# Designing a nanobody against a DUF3168 domain-containing protein

The starting design is a 121-residue nanobody (VHH) that cannot be placed with confidence anywhere on its target, a DUF3168 domain-containing protein. All structures and effects on binding are computed estimates, with no experimental test behind them.

Target sequence: MIDVESQIYTPIAVALRETFPGIDVSGEYVKAPSAFPHVSIVEQDNYPTLEHLSTSDKEQFATLMYEVNVYSNKSTSKKSQCRNIMKVIDDLMYQRNFTRISLSPIPNLENASIYRLVARYRAETDGTNLYRR

Starting nanobody: QVQLVESGGGLVQAGGSLRLSCAASGRSLSSYNVGWFRQAPGKEREFVAVVYSYGGSTDYAHSVKGRFTISRDNAKNTVYLQMNSLKPEDTAVYYCAVLIVLGDGGIRRYWGQGTQVTVSS

Predicted complex (target, then binder):
Amino acid sequence: MIDVESQIYTPIAVALRETFPGIDVSGEYVKAPSAFPHVSIVEQDNYPTLEHLSTSDKEQFATLMYEVNVYSNKSTSKKSQCRNIMKVIDDLMYQRNFTRISLSPIPNLENASIYRLVARYRAETDGTNLYRR
Amino acid sequence: QVQLVESGGGLVQAGGSLRLSCAASGRSLSSYNVGWFRQAPGKEREFVAVVYSYGGSTDYAHSVKGRFTISRDNAKNTVYLQMNSLKPEDTAVYYCAVLIVLGDGGIRRYWGQGTQVTVSS
Repeated sequence: MIDVESQIYTPIAVALRETFPGIDVSGEYVKAPSAFPHVSIVEQDNYPTLEHLSTSDKEQFATLMYEVNVYSNKSTSKKSQCRNIMKVIDDLMYQRNFTRISLSPIPNLENASIYRLVARYRAETDGTNLYRR
Repeated sequence: QVQLVESGGGLVQAGGSLRLSCAASGRSLSSYNVGWFRQAPGKEREFVAVVYSYGGSTDYAHSVKGRFTISRDNAKNTVYLQMNSLKPEDTAVYYCAVLIVLGDGGIRRYWGQGTQVTVSS
């Protein structure tokens, strides 16, 4: 099974922390972040069902799904901040053969000063490599 | 490849101002994050300011926020650092850099040669 922490989460978290001073990055969903900008990068795939055939192990594939949330409260540039952050994530996901299947702003009804941008990514895996589908 | 040339450094009294320029050739800066960094004698190179590729967003080191302003002029393929209210502790060689995200999540920085800023008390 592919190590999603080392191959997906860690490279993205490193790039974000090196690019955006003070950014708060989590591998777990945070309902109401207290530090901004905030990014969560969370696997949403159900664990794949692997079928093992004695002559064709390489026919076994699983789907990996990620949800990425980016939050900003930067008063004059919160939309731009979120888009710059998402650009870094998008580039690294693309390099790992993920396809972005959605990108949407989500209103924060409890605090309108917070801008939230959500993206979803999908790739296929054979347990060793990632494939764009 | 991008080549970066810094200019505008010099000697200035405390409280004074300077504007640094980072002119690029070879590639357009408009699609890159561009930063200013500085290195004082005997110290590690430190972050000063960055202008991001989308929307002109910026960030600053805490020590310069409110005094320094980074800006971009895509028509001249140049990034500026306006430095106001200069202090002796701002004395350093200032470098601009284009920031490239690598596959391992690291950042490669393509550096200019630097320009000296000296602030006398």

Residues are numbered sequentially along each chain, without an antibody numbering scheme. CDR1, CDR2 and CDR3 are the nanobody's variable loops. Each round mutates the baseline, meaning the best design so far, and is judged against it.

## 1. D59N

D59N, in the binder's CDR2, is predicted to weaken binding. Asparagine keeps roughly the shape of aspartate but removes its negative charge. That charge may be useful, although neither design docks reliably enough to identify a partner for it. The starting design remains the baseline.

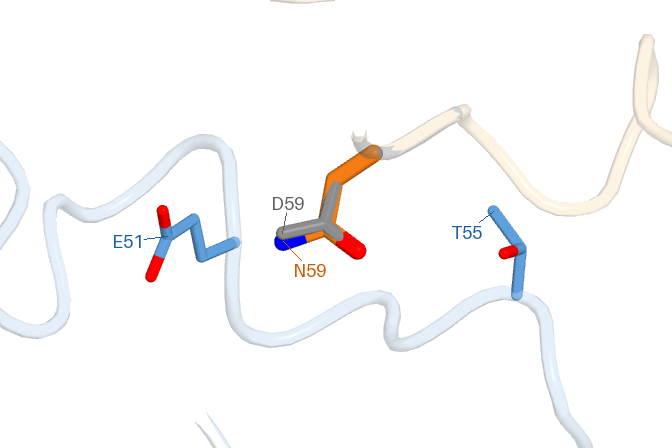
D59N near target E51 and T55, with the old binder overlaid on the new pose, the old side chain gray, the new one orange and target residues blue. The close-ups each come from a single predicted structure, whose polar contacts are dashed; the text counts only contacts that most of the models share.

## 2. D59L

At the same position, D59L scores below the baseline. Leucine replaces the carboxylate with a branched hydrocarbon, and the binder's placement stays uncertain. Since a polar and a nonpolar neutral residue both fall short, a preference for negative charge is a reasonable inference. D59 stays.

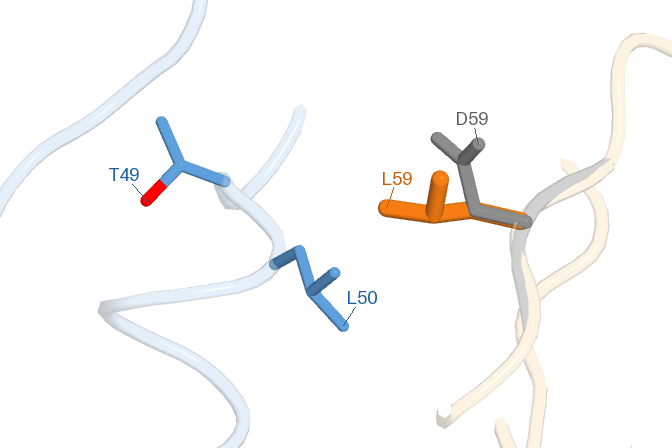
D59L near target T49 and L50, with the old binder overlaid on the new pose.

## 3. G106E

With G106E in CDR3, the nanobody is predicted to bind worse. Glutamate adds bulk and charge while restricting the backbone shapes available to glycine. Without a dependable model of the complex, these effects cannot be told apart. Glycine is retained.

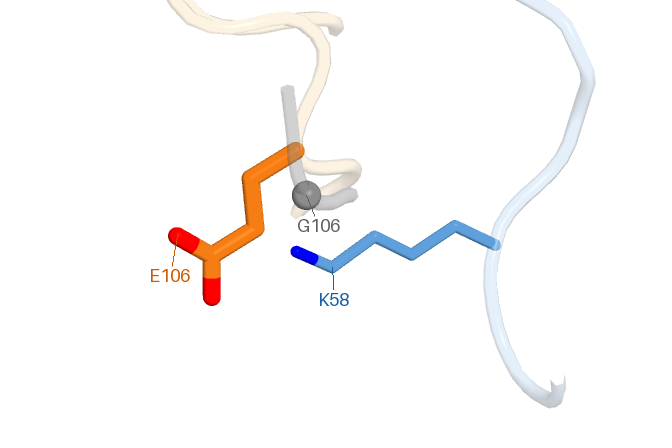
G106E near target K58, with the old binder overlaid on the new pose.

## 4. Y54T

The CDR2 mutation Y54T scores below the baseline and is dropped. Threonine still offers a hydroxyl, but lacks tyrosine's reach and broad aromatic face. The ring may matter, though there are no trustworthy contacts at this stage to show how.

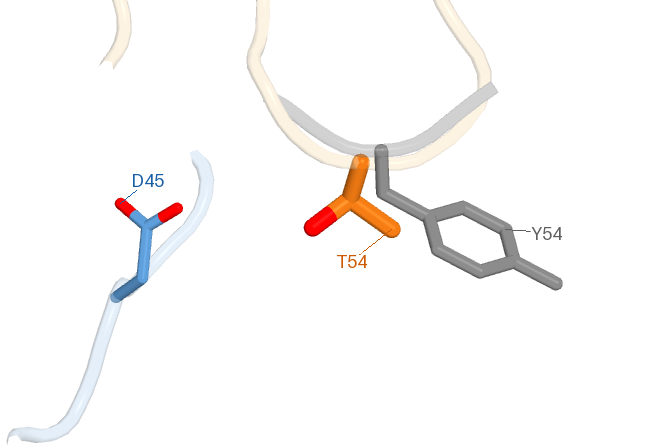
Y54T near target D45, with the old binder overlaid on the new pose.

## 5. G55D and G103S

Together, G55D in CDR2 and G103S in CDR3 are predicted to weaken binding. Each puts a polar side chain on a flexible loop position. The binding mode remains unresolved, and neither mutation can be blamed individually. Both glycines stay.

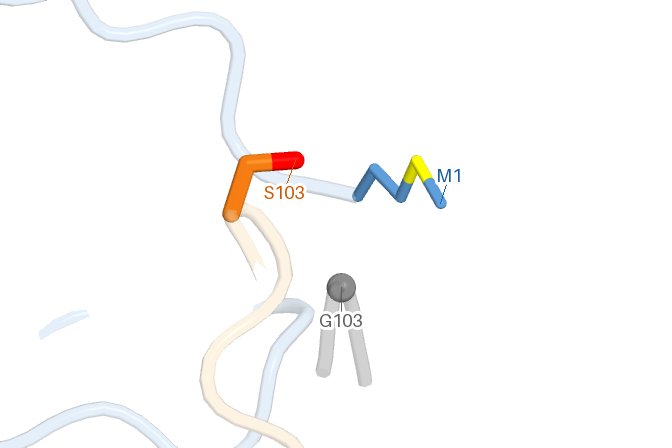
G103S near target M1, with the old binder overlaid on the new pose.

## 6. S31T and I100L

Pairing S31T in CDR1 with I100L in CDR3 gives a design predicted to bind worse. Both mutations are conservative: one adds a methyl group, and the other moves a side-chain branch. No reliable contacts explain the result, and the baseline is unchanged.

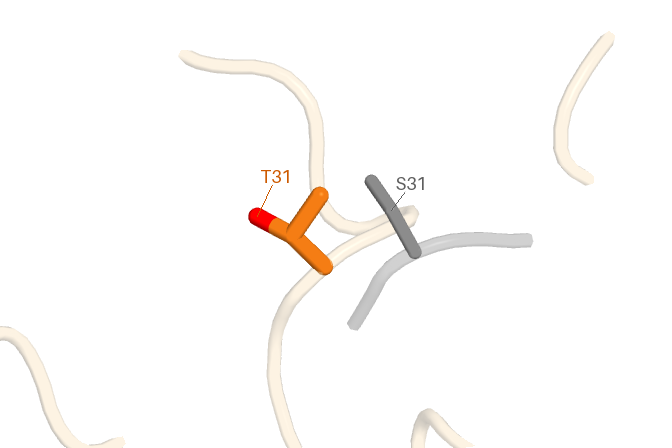
S31T, with no target residue close enough to be drawn.

## 7. L102S and R109W

L102S and R109W, both in CDR3, are together predicted to strengthen binding. The nanobody now takes up a credible position on the target. Binder S102 grazes target Q95, while binder W109 makes light contact with target E18. Both target residues lie in helices.

Serine replaces a greasy side chain with a small polar one, and tryptophan replaces a flexible cation with a large, flat ring system. Such faint contacts hardly explain the gain, and the credit cannot be divided between the mutations. Both enter the new baseline.

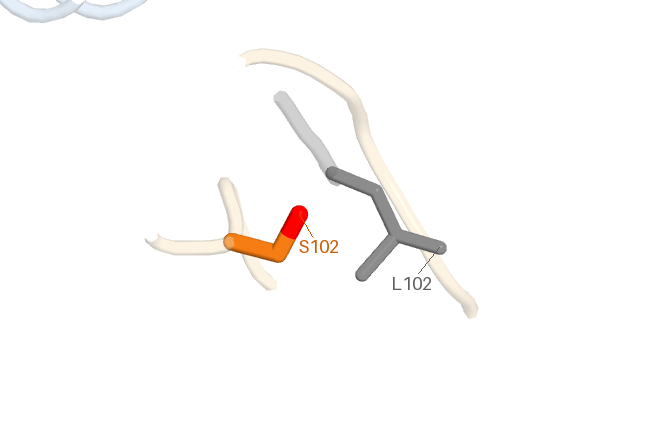
L102S, with no target residue close enough to be drawn.

## 8. S57D

S57D, in CDR2, scores far above the baseline. The old serine only brushes target S77, S80, Q81 and N84. Aspartate instead rests against target K74, forms a salt bridge with it and hydrogen-bonds to target S77.

The likely explanation is that a carboxylate suits this target loop, where it can both pair with lysine's positive charge and accept a hydrogen bond from serine. Loose proximity becomes a specific polar anchor. D57 is carried forward.

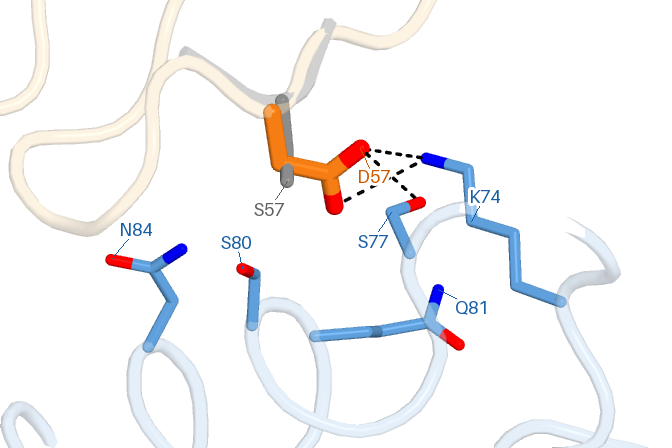
S57D with target K74, S77, S80, Q81 and N84.

## 9. L99N

The design carrying L99N in CDR3 is predicted to bind better. Leucine lies against target T19, and asparagine preserves that contact while adding a hydrogen bond. Threonine has a hydroxyl as well as a methyl group, so an amide of about leucine's size plausibly matches it more fully.

Elsewhere in the loop, binder I107 gains contact with target V88, and binder W109 forms a hydrogen bond to the backbone of target E18. Some of the benefit may therefore come from better seating of CDR3. N99 joins the baseline.

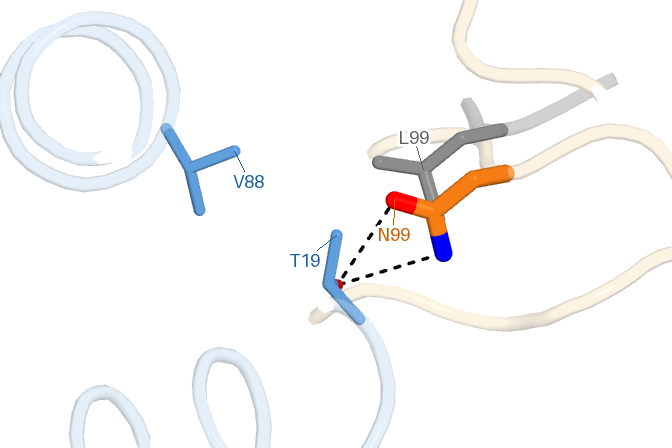
L99N with target T19 and V88.

## 10. Y54H and G55F

Combining Y54H and G55F in CDR2 is predicted to weaken binding greatly. In the baseline, binder Y54 lies against target S80 and R83, and its backbone hydrogen-bonds to target N84. Histidine keeps that bond but leans on target N84 and K87. Phenylalanine takes over the contacts with S80 and R83, whereas glycine only skims S80.

Binder V101 also gains contact with target Q95, and binder I107 with target L92, so added contacts alone are a poor guide. The loop may need tyrosine's fit, glycine's flexibility or both. The pair is discarded.

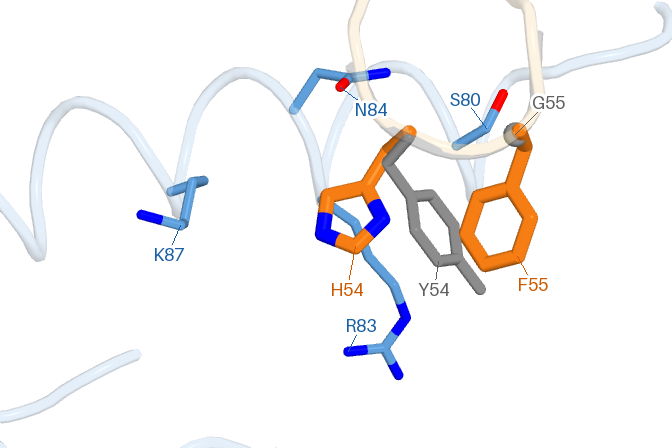
Y54H and G55F with target S80, R83, N84 and K87.

## 11. V101R

V101R, in CDR3, scores about level with the baseline. Valine sits against target D91 and L92, while arginine forms a salt bridge with D91 and lies along target Q95. Binder S53 gains a hydrogen bond to target K87, but the backbone of binder S102 loses its bond to Q95. Binder I107 trades target A15 and V88 for L92.

These gains and losses may cancel, which shows why a new salt bridge must be judged with its surroundings. V101 stays.

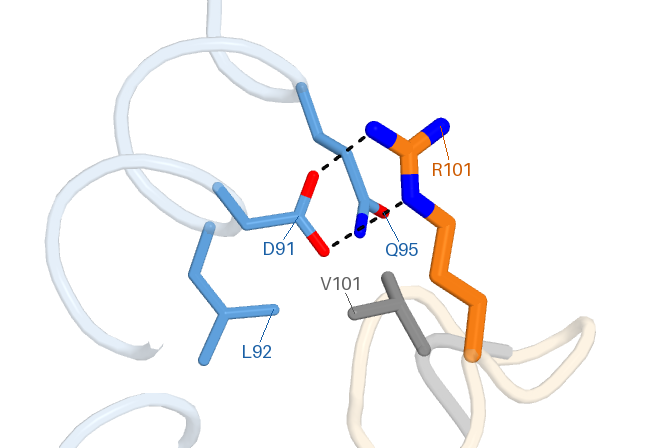
V101R with target D91, L92 and Q95.

## 12. Y52N

With Y52N in CDR2, the nanobody is predicted to bind far worse. Tyrosine fits against target F20 and N84, linking a loop residue to a helical one. With asparagine, the binder no longer has a reliable placement. A short amide probably cannot fill the same space or offer F20 a comparable nonpolar surface. Y52 is retained.

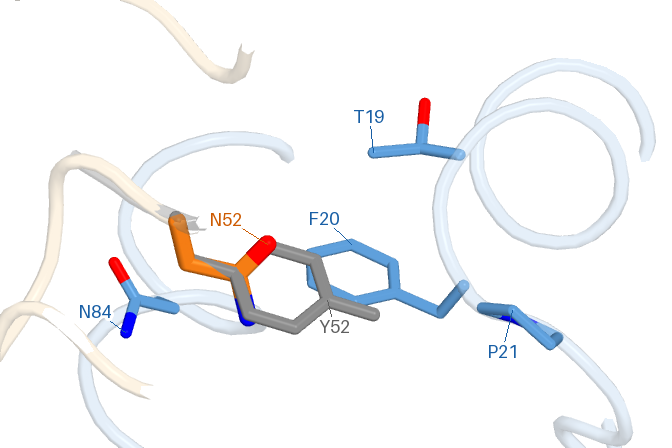
Y52N overlaid on the earlier design's pose, with target T19, F20, P21 and N84.

## 13. S102T

S102T, in CDR3, leaves predicted binding essentially unchanged. Both residues hydrogen-bond to target Q95 through their backbone, which probably explains why an extra side-chain methyl makes little difference. The baseline keeps serine.

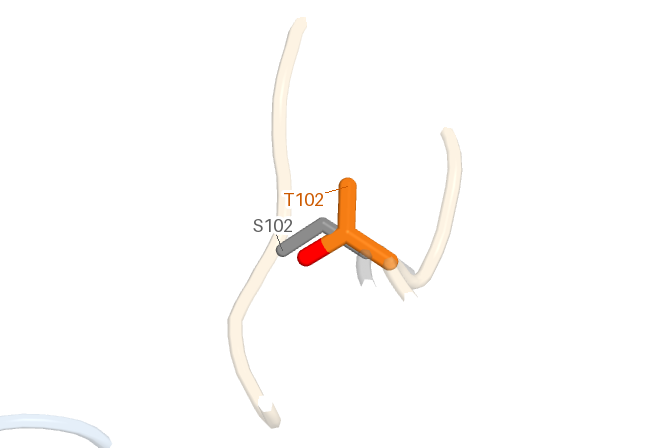
S102T, with no target residue close enough to be drawn.

## 14. Y52R and D57S

The CDR2 pair Y52R and D57S scores far below the baseline. It removes the ring that meets target F20 and N84, along with the carboxylate that engages target K74 and S77, and the modeled docking becomes uncertain.

Round 8 favors aspartate over serine at position 57, and round 12 suggests that tyrosine matters at 52. Both losses probably contribute, in unknown proportions. Neither mutation is kept.

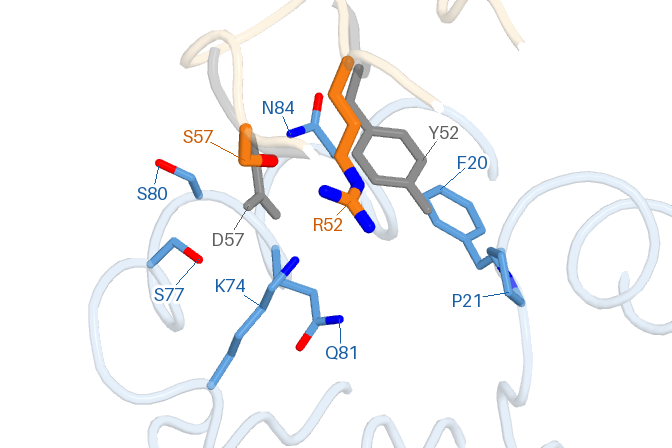
Y52R and D57S overlaid on the earlier design's pose, with target residues including F20, K74, S77 and N84.

## 15. V101N

With V101N in CDR3, the design is predicted to bind about as well as the baseline. Asparagine gives up valine's contacts with target D91 and L92 and only grazes target Q95. The backbone bond from binder S102 to Q95 disappears too.

Meanwhile, binder I107 exchanges target A15 for L92, and binder W109 settles against target E18. These adjustments may compensate for the losses. Valine remains in place.

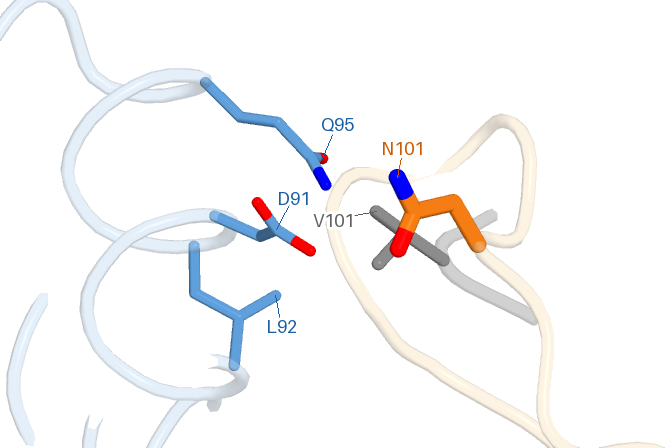
V101N with target D91, L92 and Q95.

## 16. V101S

V101S makes no appreciable difference to predicted binding. Serine loses valine's contacts with target D91 and L92 and just reaches target Q95, while binder S102 again loses its backbone bond to Q95. This time nothing is gained elsewhere, suggesting that these interactions contribute little. The baseline stands.

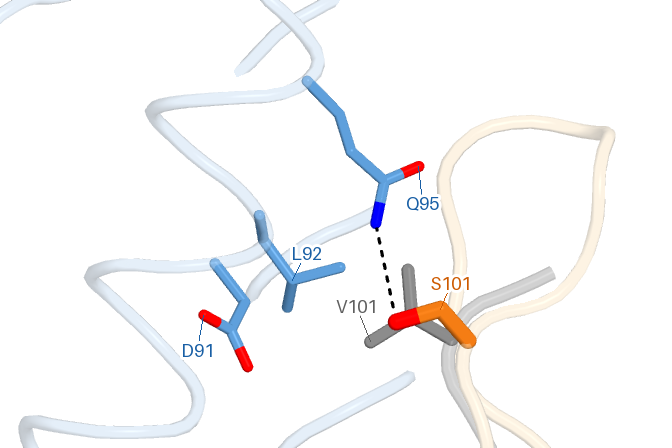
V101S with target D91, L92 and Q95.

## The final design and what the target wants

The best design is the baseline from round 9, carrying S57D, L99N, L102S and R109W. It is predicted to bind far better than the start, and its interface is modeled with confidence.

Final nanobody: QVQLVESGGGLVQAGGSLRLSCAASGRSLSSYNVGWFRQAPGKEREFVAVVYSYGGDTDYAHSVKGRFTISRDNAKNTVYLQMNSLKPEDTAVYYCAVNIVSGDGGIRWYWGQGTQVTVSS

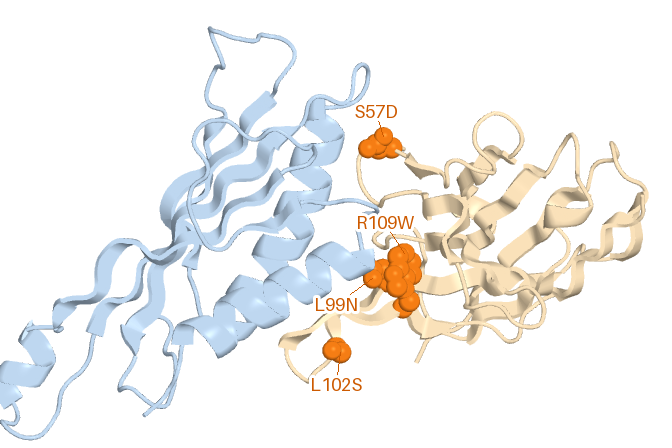
The whole final complex, with the target pale blue, the binder pale orange and side chains that differ from the start as orange spheres.

The predictions most clearly favor acidic and aromatic side chains in CDR2. Binder D57 and D59 both form salt bridges with target K74, which also hydrogen-bonds to the backbone of binder T58. Binder Y52 covers target F20 and N84, and binder Y54 covers target S80 and R83. Nearby, target P21 meets binder D59 and framework residue F47.

In CDR3, the predictions favor a small hydrogen-bonding residue, N99, opposite target T19. Binder I107 supplies nonpolar contact with target A15 and V88, and the backbone of binder G105 bonds to target R96, though neither binder position is tested by mutation. S102 and W109 are supported as a pair, with the tryptophan bonding to the backbone of target E18. Position 101 is permissive, accepting valine, arginine, asparagine or serine about equally.

On these predictions, a design should avoid neutralizing D57 or D59, trading the tyrosines at 52 and 54 for smaller polar residues, or putting glutamate at 106. Glycine is also the cautious choice at 55, although its replacements are tested only alongside other mutations.